The starting design was a 125-residue nanobody set against a DUF5085 family protein from Ruminococcus. It lay across a target helix and the neighbouring loops, using all three CDRs and part of its framework.

Target sequence: MQITEHQSIHIDNLISYNTNIRYSDILKLTHYISDNIKVLDLTQKDKIIFSEKNHLPDDTVNVNILIPVNEIIPKCEEFDYRPVFHLDNAVIIRHEGNWTEIHNTETVLHEFIENNNFKTVTSSYYIVVRNGNSNSEDCIIDICIGVEAQSHR

Starting nanobody: QVQLVESGGGVVQPGRSLRLSCAASGSLSSFKRVGWYRQAPGKQRELVASIIVELDITNYADSVKGRFTISRDNSKNTMYLQMNSLKPEDTAVYYCYASRTLFFIPSLSGEYAYWGQGTQVTVSS

Predicted structure:
């Protein structure tokens, strides 16, 4: 697996949605959102990003889902508005394959961070490059962690 | 066209419970999102609870989390709002709704959403 450093991610105009969901169903939800977000002129303009806040019993997690959209959103009663998502100086690893194996890929990223003495400044963010099939197989997910800039590296 | 009819409102003392029902004239399973809004006097209509129908994912306003529970019975084309530990600030007209779109903004999506006529809930001593 190949890790990239010094990446900058900047995305404007996002809808923020929080929910509890079974971990195995996260990509089904992101796929469902992508298929059903169109209303009037509103469309998804970039990849969905999610982050995990809390793990709960029965393989359930509290997730925040960010959906980049093409319009400035009028007041949205069921979703929060987020004007920008920004990671400066991120380390990124690409996961390709089965969603159920994502923790193995994330372990590789965390070992890289430890071995290179990076100081993390964000939790993990997951960028959905490809949702995969109905069983969350054949997905492509970029796992991104913001780290402090280091003048000595 | 689908009609939605609320029932179960009334006057109750603080700390008590009410259960609202919303009967639909058509299948609730044909909608993307269903739920409940409320409107207190002099305030804007606000979301109380919703269900993403296909995934059965529920969401609640922060002010009602842990006290209110949304549910549905597809065999009766009915959804419910169980309201426990009622407070005076829960006083409002409660409306059920059903939307054919996942992303719903009531003021902009009126042609894609169906509303009930509302049922009054009053919490006072």
């Amino acid at each position: 697996m190949q890790i990239t450093e010094h990446q900058s991610i900047h995305i404007d105009n996002l809808i923020s949605y929080n929910t509890n969901i079974r971990y195995s169903d996260i990509l089904k939800l992101t796929h469902y959102i992508s298929d059903n977000i169109k209303v009037l002129d509103l469309t998804q303009k970039d990849k969905i990003i999610f982050s995990e806040k809390n793990h709960l019993p029965d393989d359930t997690v509290n997730v925040n889902i960010l959906i980049p959209v093409n319009e400035i959103i009028p007041k949205c009663e069921e979703f929060d508005y987020r004007p920008v998502f920004h990671l400066d100086n991120a380390v990124i690893i690409r996961h390709e394959g089965n969603w159920t194996e994502i923790h193995n890929t994330e372990t590789v990223l965390h070992e890289f961070i430890e071995n290179n003495n990076f100081k993390t400044v964000t939790s993990s963010y997951y960028i959905v490059v490809r949702n995969g099939n109905s069983n969350s197989e054949d997905c492509i997910i970029d796992i991104c962690i913001g780290v402090e800039a280091q003048s000595h590296r | 066209q689908v009609q939605l009819v609320e029932s179960g409102g009334g006057v109750v003392q603080p700390g008590r419970s009410l259960r609202l029902s919303c009967a639909a004239s058509g299948s609730l399973s044909s909608f993307k999102r269903v739920g409940w809004y409320r409107q207190a006097p002099g305030k804007q209509r606000e979301l109380v609870a919703s269900i993403i129908v296909e995934l059965d994912i529920t969401n609640y306003a922060d002010s009602v989390k842990g006290r209110f529970t949304i549910s549905r019975d597809n065999s009766k084309n009915t959804m419910y709002l169980q309201m426990n530990s009622l407070k005076p600030e829960d006083t409002a007209v409660y409306y059920c709704y059903a939307s054919r779109t996942l992303f719903f903004i009531p003021s902009l999506s009126g042609e894609y959403a169906y509303w009930g006529q509302g049922t009054q809930v009053t919490v006072s001593s």

Residues are numbered sequentially along each chain, not by an antibody scheme. All structures, and all judgements of whether binding rose, fell or held, came from computation rather than measurement.

In CDR1, Lys32 hydrogen-bonded to target Asn36, and Arg33 formed a salt bridge with target Glu78. That glutamate also met the nanobody's Tyr97 and framework Leu47, while framework Tyr37 rested on target Glu77. CDR2 covered the target's helical Leu29 and Tyr32, and CDR3 spread over the hydrophobic stretch from target Ile33 to Leu40 and reached target Phe79. This design was the first reference, the best-so-far design on which each step was made and against which it was compared.

The first step put alanine in place of Arg33 and scored far below the reference. A methyl group could neither pair with target Glu78 nor lie along it as the arginine had, and no reliable pose emerged.

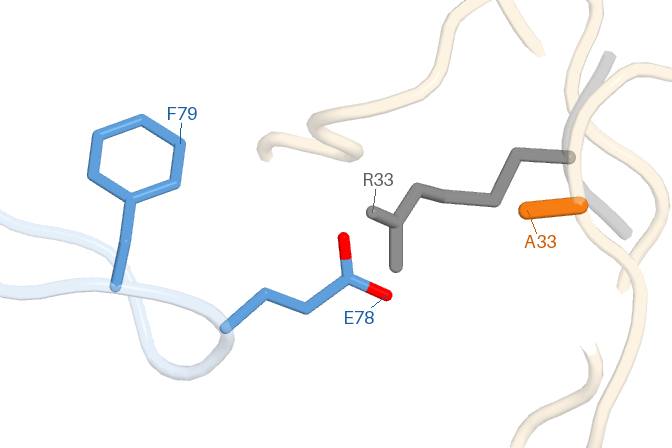
Alanine in place of Arg33 near target Glu78 and Phe79, with the old side chain in gray, the new in orange and target residues in blue. Only one of the repeated predictions is pictured each time, with dashes for its possible hydrogen bonds; some don't hold up in repeat predictions, and the text doesn't count them.

Tryptophan in place of Lys32, together with tyrosine in place of Arg33, was predicted to impair binding severely. Two flexible cations, the partners of target Asn36 and Glu78, had become bulky neutral rings. The complex could not be modelled with confidence, and the damage could not be divided between the mutations.

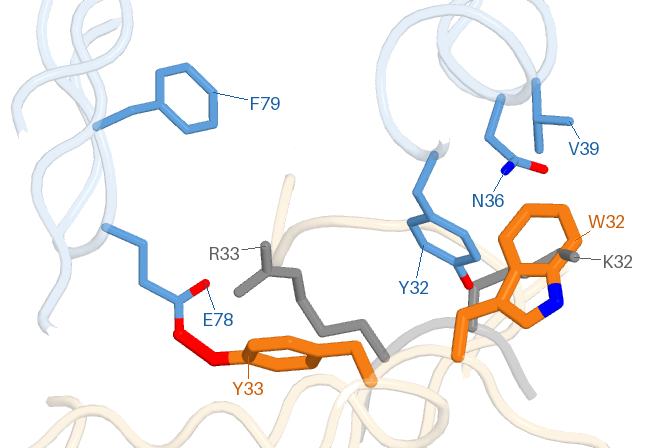
Tryptophan in place of Lys32 and tyrosine in place of Arg33, with target Tyr32, Asn36 and Glu78.

Aspartate in place of Asn59, in CDR2, was superior by the score. The asparagine had only grazed the target strand from Tyr17 to Thr19. The aspartate hydrogen-bonded to Tyr17 and Thr19 and lay against the tyrosine, plausibly because a carboxylate is a stronger acceptor than an amide. Nanobody Ile52 also reached target Tyr17, and Ile105 reached target Phe79. This variant became the reference.

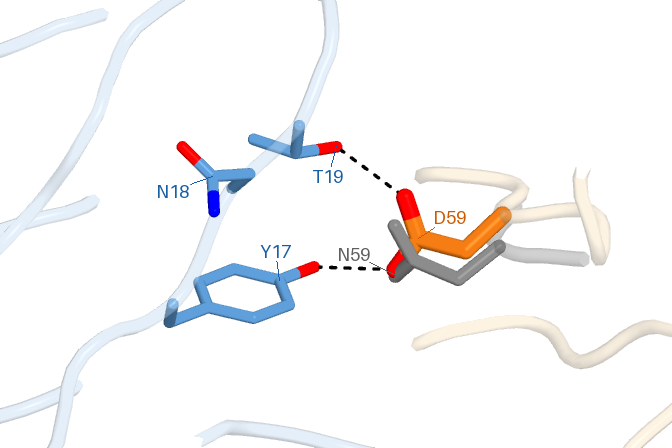
Aspartate in place of Asn59, with target Tyr17, Asn18 and Thr19.

Glutamate in place of Arg33, with tyrosine in place of Phe104, was far inferior by the score and left the pose uncertain. Phe104, in CDR3, had bonded to target Glu78 through its backbone, which a tyrosine could also do. The charge reversal facing Glu78 was the likelier culprit, though this step did not separate the two.

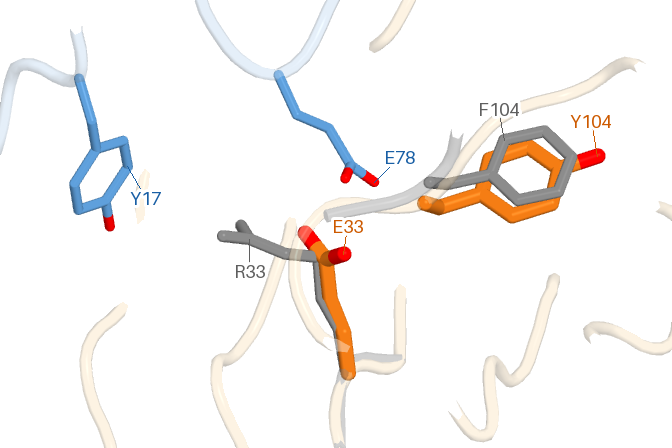
Glutamate in place of Arg33 and tyrosine in place of Phe104, laid onto the earlier pose beside target Tyr17 and Glu78.

Valine in place of Thr101, in CDR3, was predicted to be beneficial. The threonine had been touching target Leu40, and the valine touched both Val39 and Leu40. Exchanging a hydroxyl for a methyl kept the shape and probably suited this greasy loop better. Nanobody Phe103 and Ile105 also settled on Leu40, and Tyr37 gained a hydrogen bond to target Glu78. The valine joined Asp59 in the new reference.

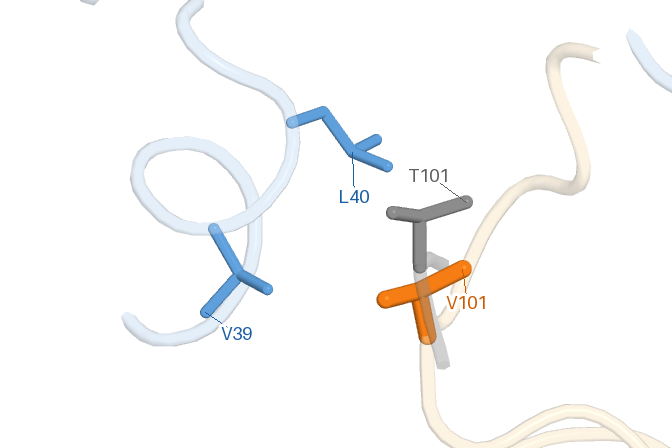
Valine in place of Thr101, with target Val39 and Leu40.

Phenylalanine in place of Arg33 scored far below the reference. The ring offered bulk but no charge for target Glu78, and the nanobody found no dependable placement.

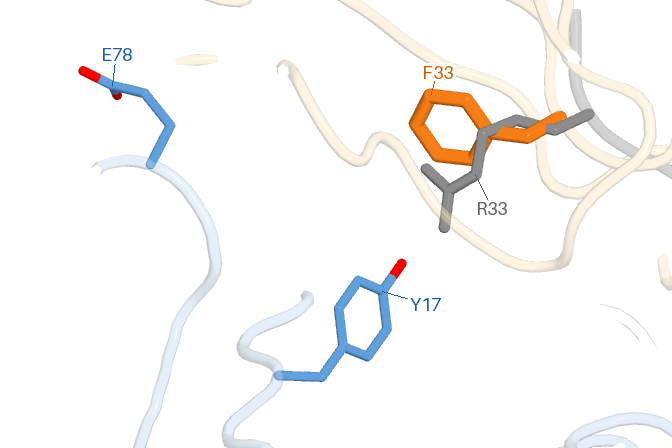
Phenylalanine in place of Arg33, with target Tyr17 and Glu78.

Valine in place of Ile52, combined with arginine in place of Leu108, was predicted to be neutral. In CDR2, the shorter valine kept target Tyr32 but lost Tyr17. In CDR3, the leucine had only brushed target Leu40 and Pro74, whereas the arginine formed a salt bridge with target Glu71. Nanobody Phe103 and Ile105 left Leu40 and picked up other contacts. Gains and losses may have cancelled, and neither mutation was kept.

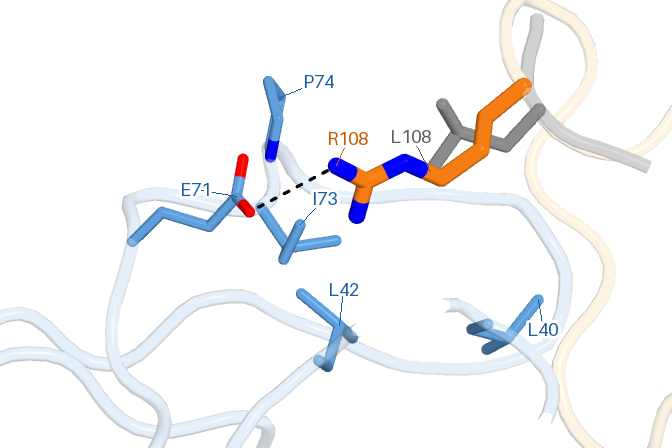
Arginine in place of Leu108, with target Leu40, Glu71, Ile73 and Pro74.

Alanine in place of Arg33, now in the design carrying Asp59 and Val101, was predicted to be strongly deleterious. The pose was unreliable, suggesting that the contacts added elsewhere could not make up for the salt bridge to target Glu78.

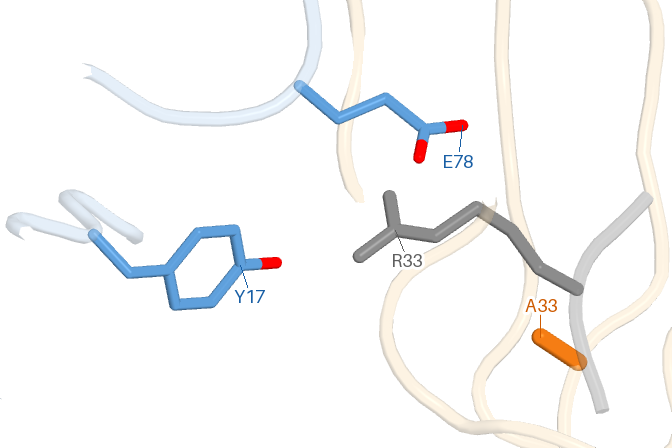
Alanine in place of Arg33, with target Tyr17 and Glu78.

Leucine in place of Arg33, with valine in place of Ile105, scored far below the reference and yielded no trustworthy complex. Ile105 had nestled among target Leu40, Pro74, Cys76 and Phe79. Shortening it may have cost some packing, but the missing charge at position 33 could have explained the result alone.

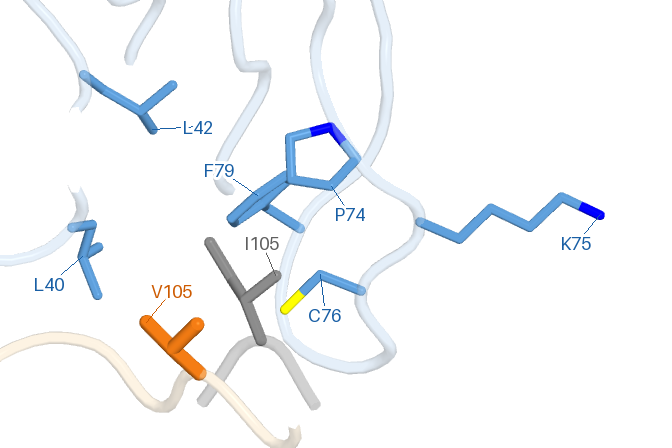
Valine in place of Ile105, laid onto the earlier pose among target Leu40, Pro74, Cys76 and Phe79.

Phenylalanine in place of Ile105 scored level with the reference and was not carried forward. The ring kept target Cys76 and Phe79 but gave up Leu40 and Pro74. Nanobody Val101 and Phe103 also left Leu40, while Phe103 gained target Ile33 and Tyr112 gained target Val39. The site seemed to accept a larger hydrophobe by rearranging, without net benefit.

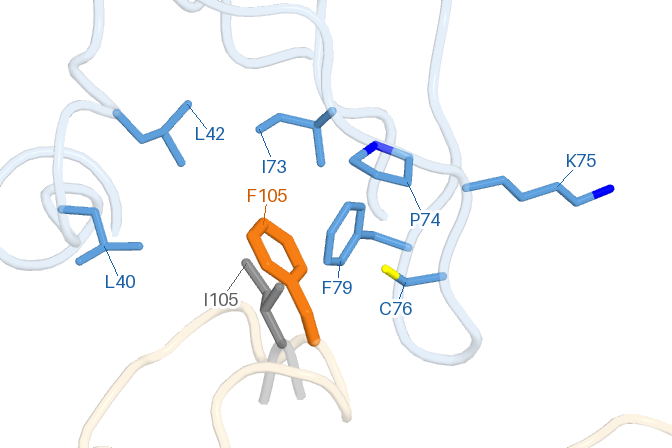
Phenylalanine in place of Ile105, with target Leu40, Pro74, Cys76 and Phe79.

Leucine in place of Arg33, with methionine in place of Ile57, was far inferior by the score. Ile57, in CDR2, had sat against target Thr19, Ile21 and Leu29. With no credible pose, and the bridge to target Glu78 removed at the same time, little could be learned about the methionine.

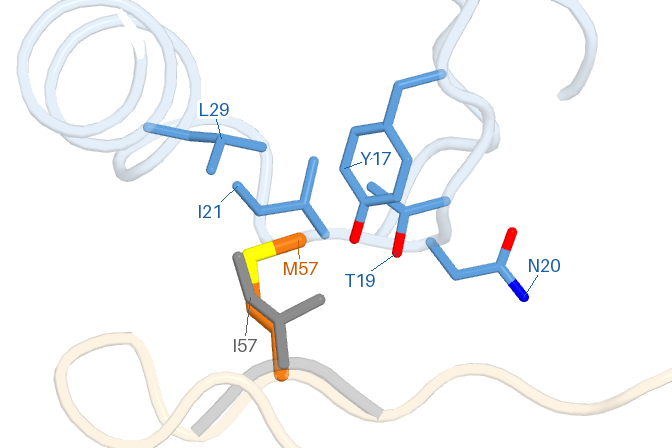
Methionine in place of Ile57, laid onto the earlier pose near target Thr19, Ile21 and Leu29.

Glycine in place of Ile52 was predicted to impair binding greatly. The isoleucine had spanned target Tyr17 and Tyr32, whereas glycine made no lasting contact. The nanobody shifted, losing the hydrogen bond from its Lys32 to target Asn36 and some packing on target Glu77 and Glu78. Since valine had been tolerated in a double mutant, the position probably needed some hydrophobic bulk to seat CDR2.

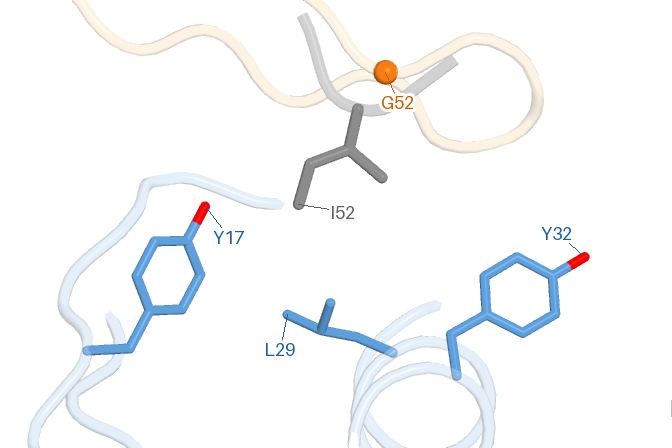
Glycine in place of Ile52, with target Tyr17, Leu29 and Tyr32.

Tryptophan in place of Leu55, in CDR2, scored far below the reference. It touched target Lys28, Leu29 and Tyr32 just as the leucine had, so the local contacts did not explain the drop. The pose moved, however, breaking the salt bridge from Arg33 to target Glu78 and the bond from Lys32 to target Asn36. The large indole may have levered the nanobody out of register.

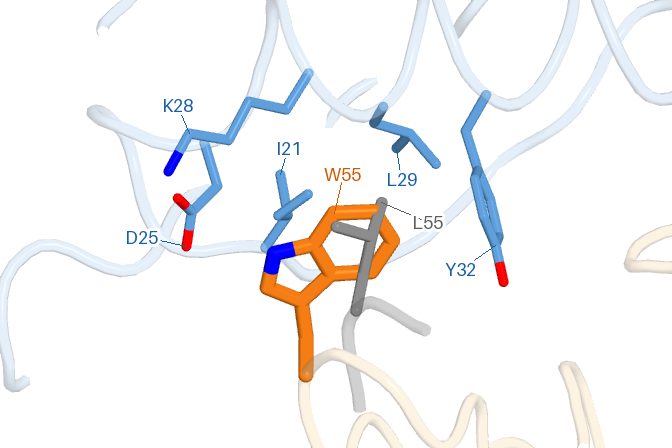
Tryptophan in place of Leu55, with target Lys28, Leu29 and Tyr32.

Leucine in place of Asp59 was predicted to leave binding about unchanged. The hydrogen bonds to target Tyr17 and Thr19 gave way to packing on Thr19 and Ile21, and the pose shifted. Nanobody Arg33 and Glu54 gained hydrogen bonds to target Tyr17 and Tyr32, respectively, while the framework lost bonds to target Glu77 and Glu78. The strand apparently allowed either a polar or a hydrophobic solution, and the reference kept its aspartate.

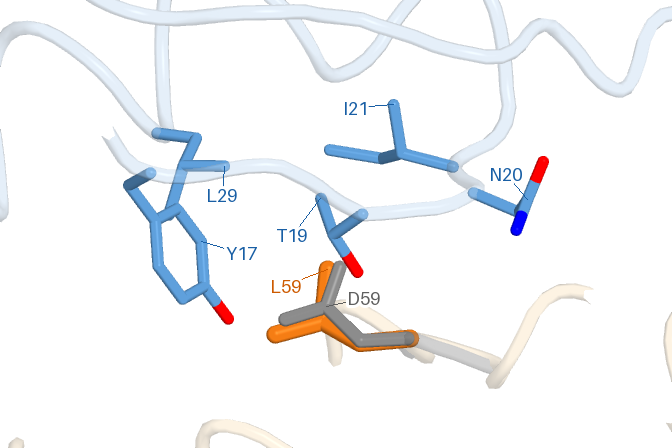
Leucine in place of Asp59 near target Tyr17, Thr19 and Ile21, with the old binder laid onto the new pose.

Tyrosine in place of Ile57 was predicted to be highly deleterious, and its placement on the target was unresolved. A long, rigid ring probably did not fit where the compact isoleucine had met target Thr19, Ile21 and Leu29.

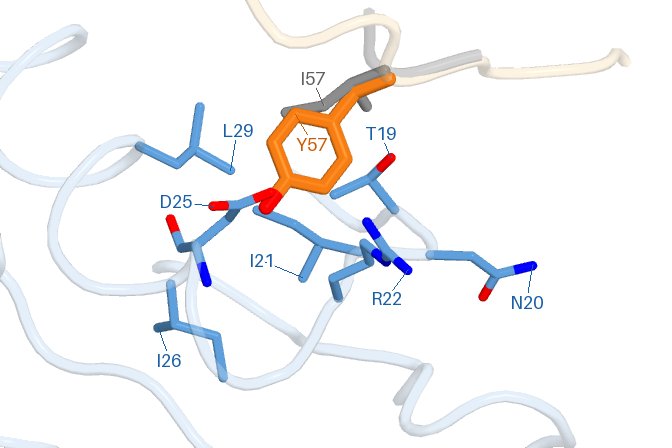
Tyrosine in place of Ile57, laid onto the earlier pose near target Thr19, Ile21, Asp25 and Leu29.

Glutamate in place of Arg33, on its own, scored far below the reference, with no reliable pose. An acid facing target Glu78 presumably turned attraction into repulsion. This mutation was thus enough to account for the earlier result in which it was paired with Tyr104.

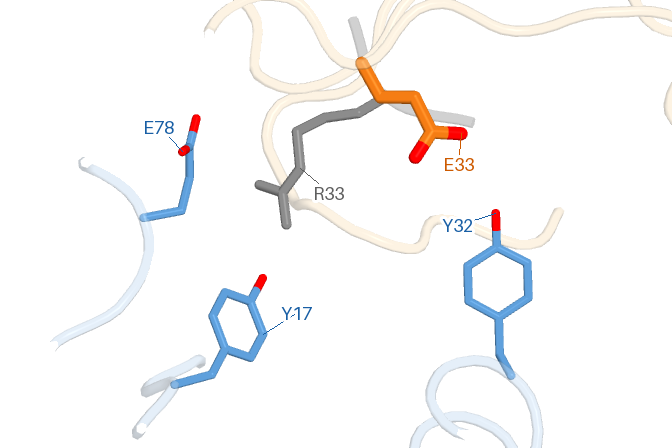
Glutamate in place of Arg33, with target Tyr17, Tyr32 and Glu78.

Leucine in place of Arg33, with aspartate in place of Tyr97, was far inferior by the score. Together they removed a salt bridge and a hydrogen bond to target Glu78 and put a negative charge nearby. No convincing complex formed, and their separate shares remained unknown.

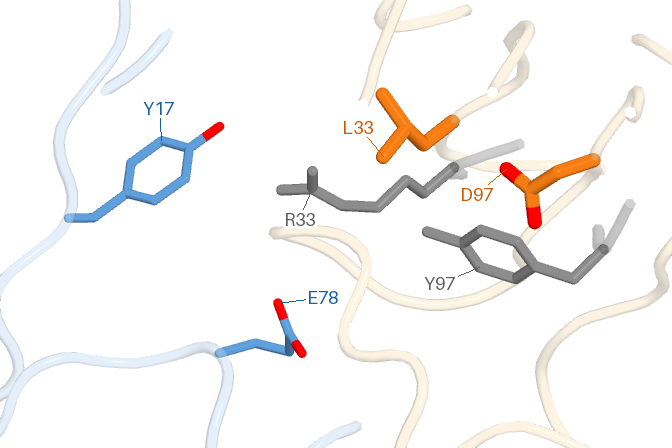
Leucine in place of Arg33 and aspartate in place of Tyr97, with target Tyr17 and Glu78.

Tyrosine in place of Phe104, with arginine in place of Leu108, was predicted to improve binding. The tyrosine kept the backbone hydrogen bond to target Glu78, and the arginine exchanged the leucine's glancing contacts for a salt bridge with target Glu71. Nanobody Lys32 added packing on target Asn36, although Ile105 lost target Pro74 and framework Glu46 came close to the like-charged target Glu77. The new salt bridge was an attractive explanation, but neither mutation was tested alone, and Arg108 with Val52 had been neutral. Both were carried into the reference.

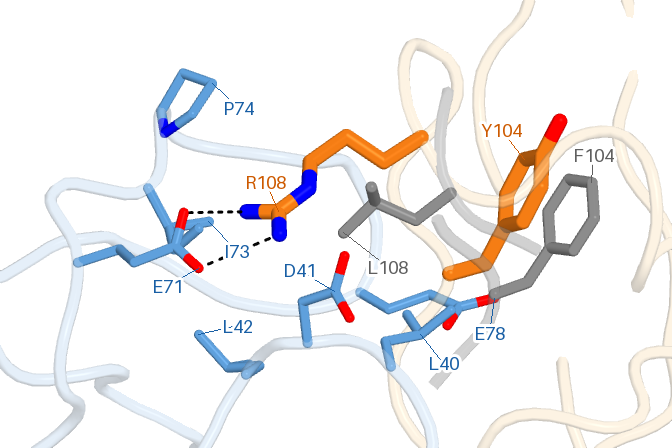
Tyrosine in place of Phe104 and arginine in place of Leu108, with target Leu40, Glu71, Pro74 and Glu78.

That design, carrying Asp59, Val101, Tyr104 and Arg108, was the best overall. It scored far above the start, and its interface was predicted with confidence.

Final nanobody: QVQLVESGGGVVQPGRSLRLSCAASGSLSSFKRVGWYRQAPGKQRELVASIIVELDITDYADSVKGRFTISRDNSKNTMYLQMNSLKPEDTAVYYCYASRVLFYIPSRSGEYAYWGQGTQVTVSS

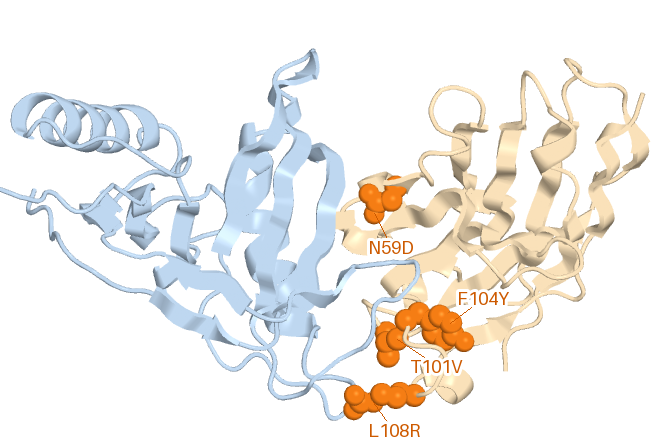
The final complex, with the target in pale blue, the nanobody in pale orange and side chains that differ from the start as orange spheres.

Above all, the predictions favored arginine at nanobody position 33 facing target Glu78, accompanied by Tyr37, Tyr97 and the backbone of residue 104. They favored moderately sized aliphatic side chains at 52, 55 and 57 against the target's helix and strand, and aspartate or leucine over asparagine at 59. In CDR3 they favored valine at 101 against target Val39 and Leu40, accepted isoleucine or phenylalanine at 105, and preferred Tyr104 with Arg108 as a pair, the arginine reaching target Glu71. Nanobody Leu102 and Phe103 completed the hydrophobic face but were never varied. The changes to avoid, by these predictions, were neutral or acidic residues at 33, glycine at 52, and large aromatic rings at 55 or 57.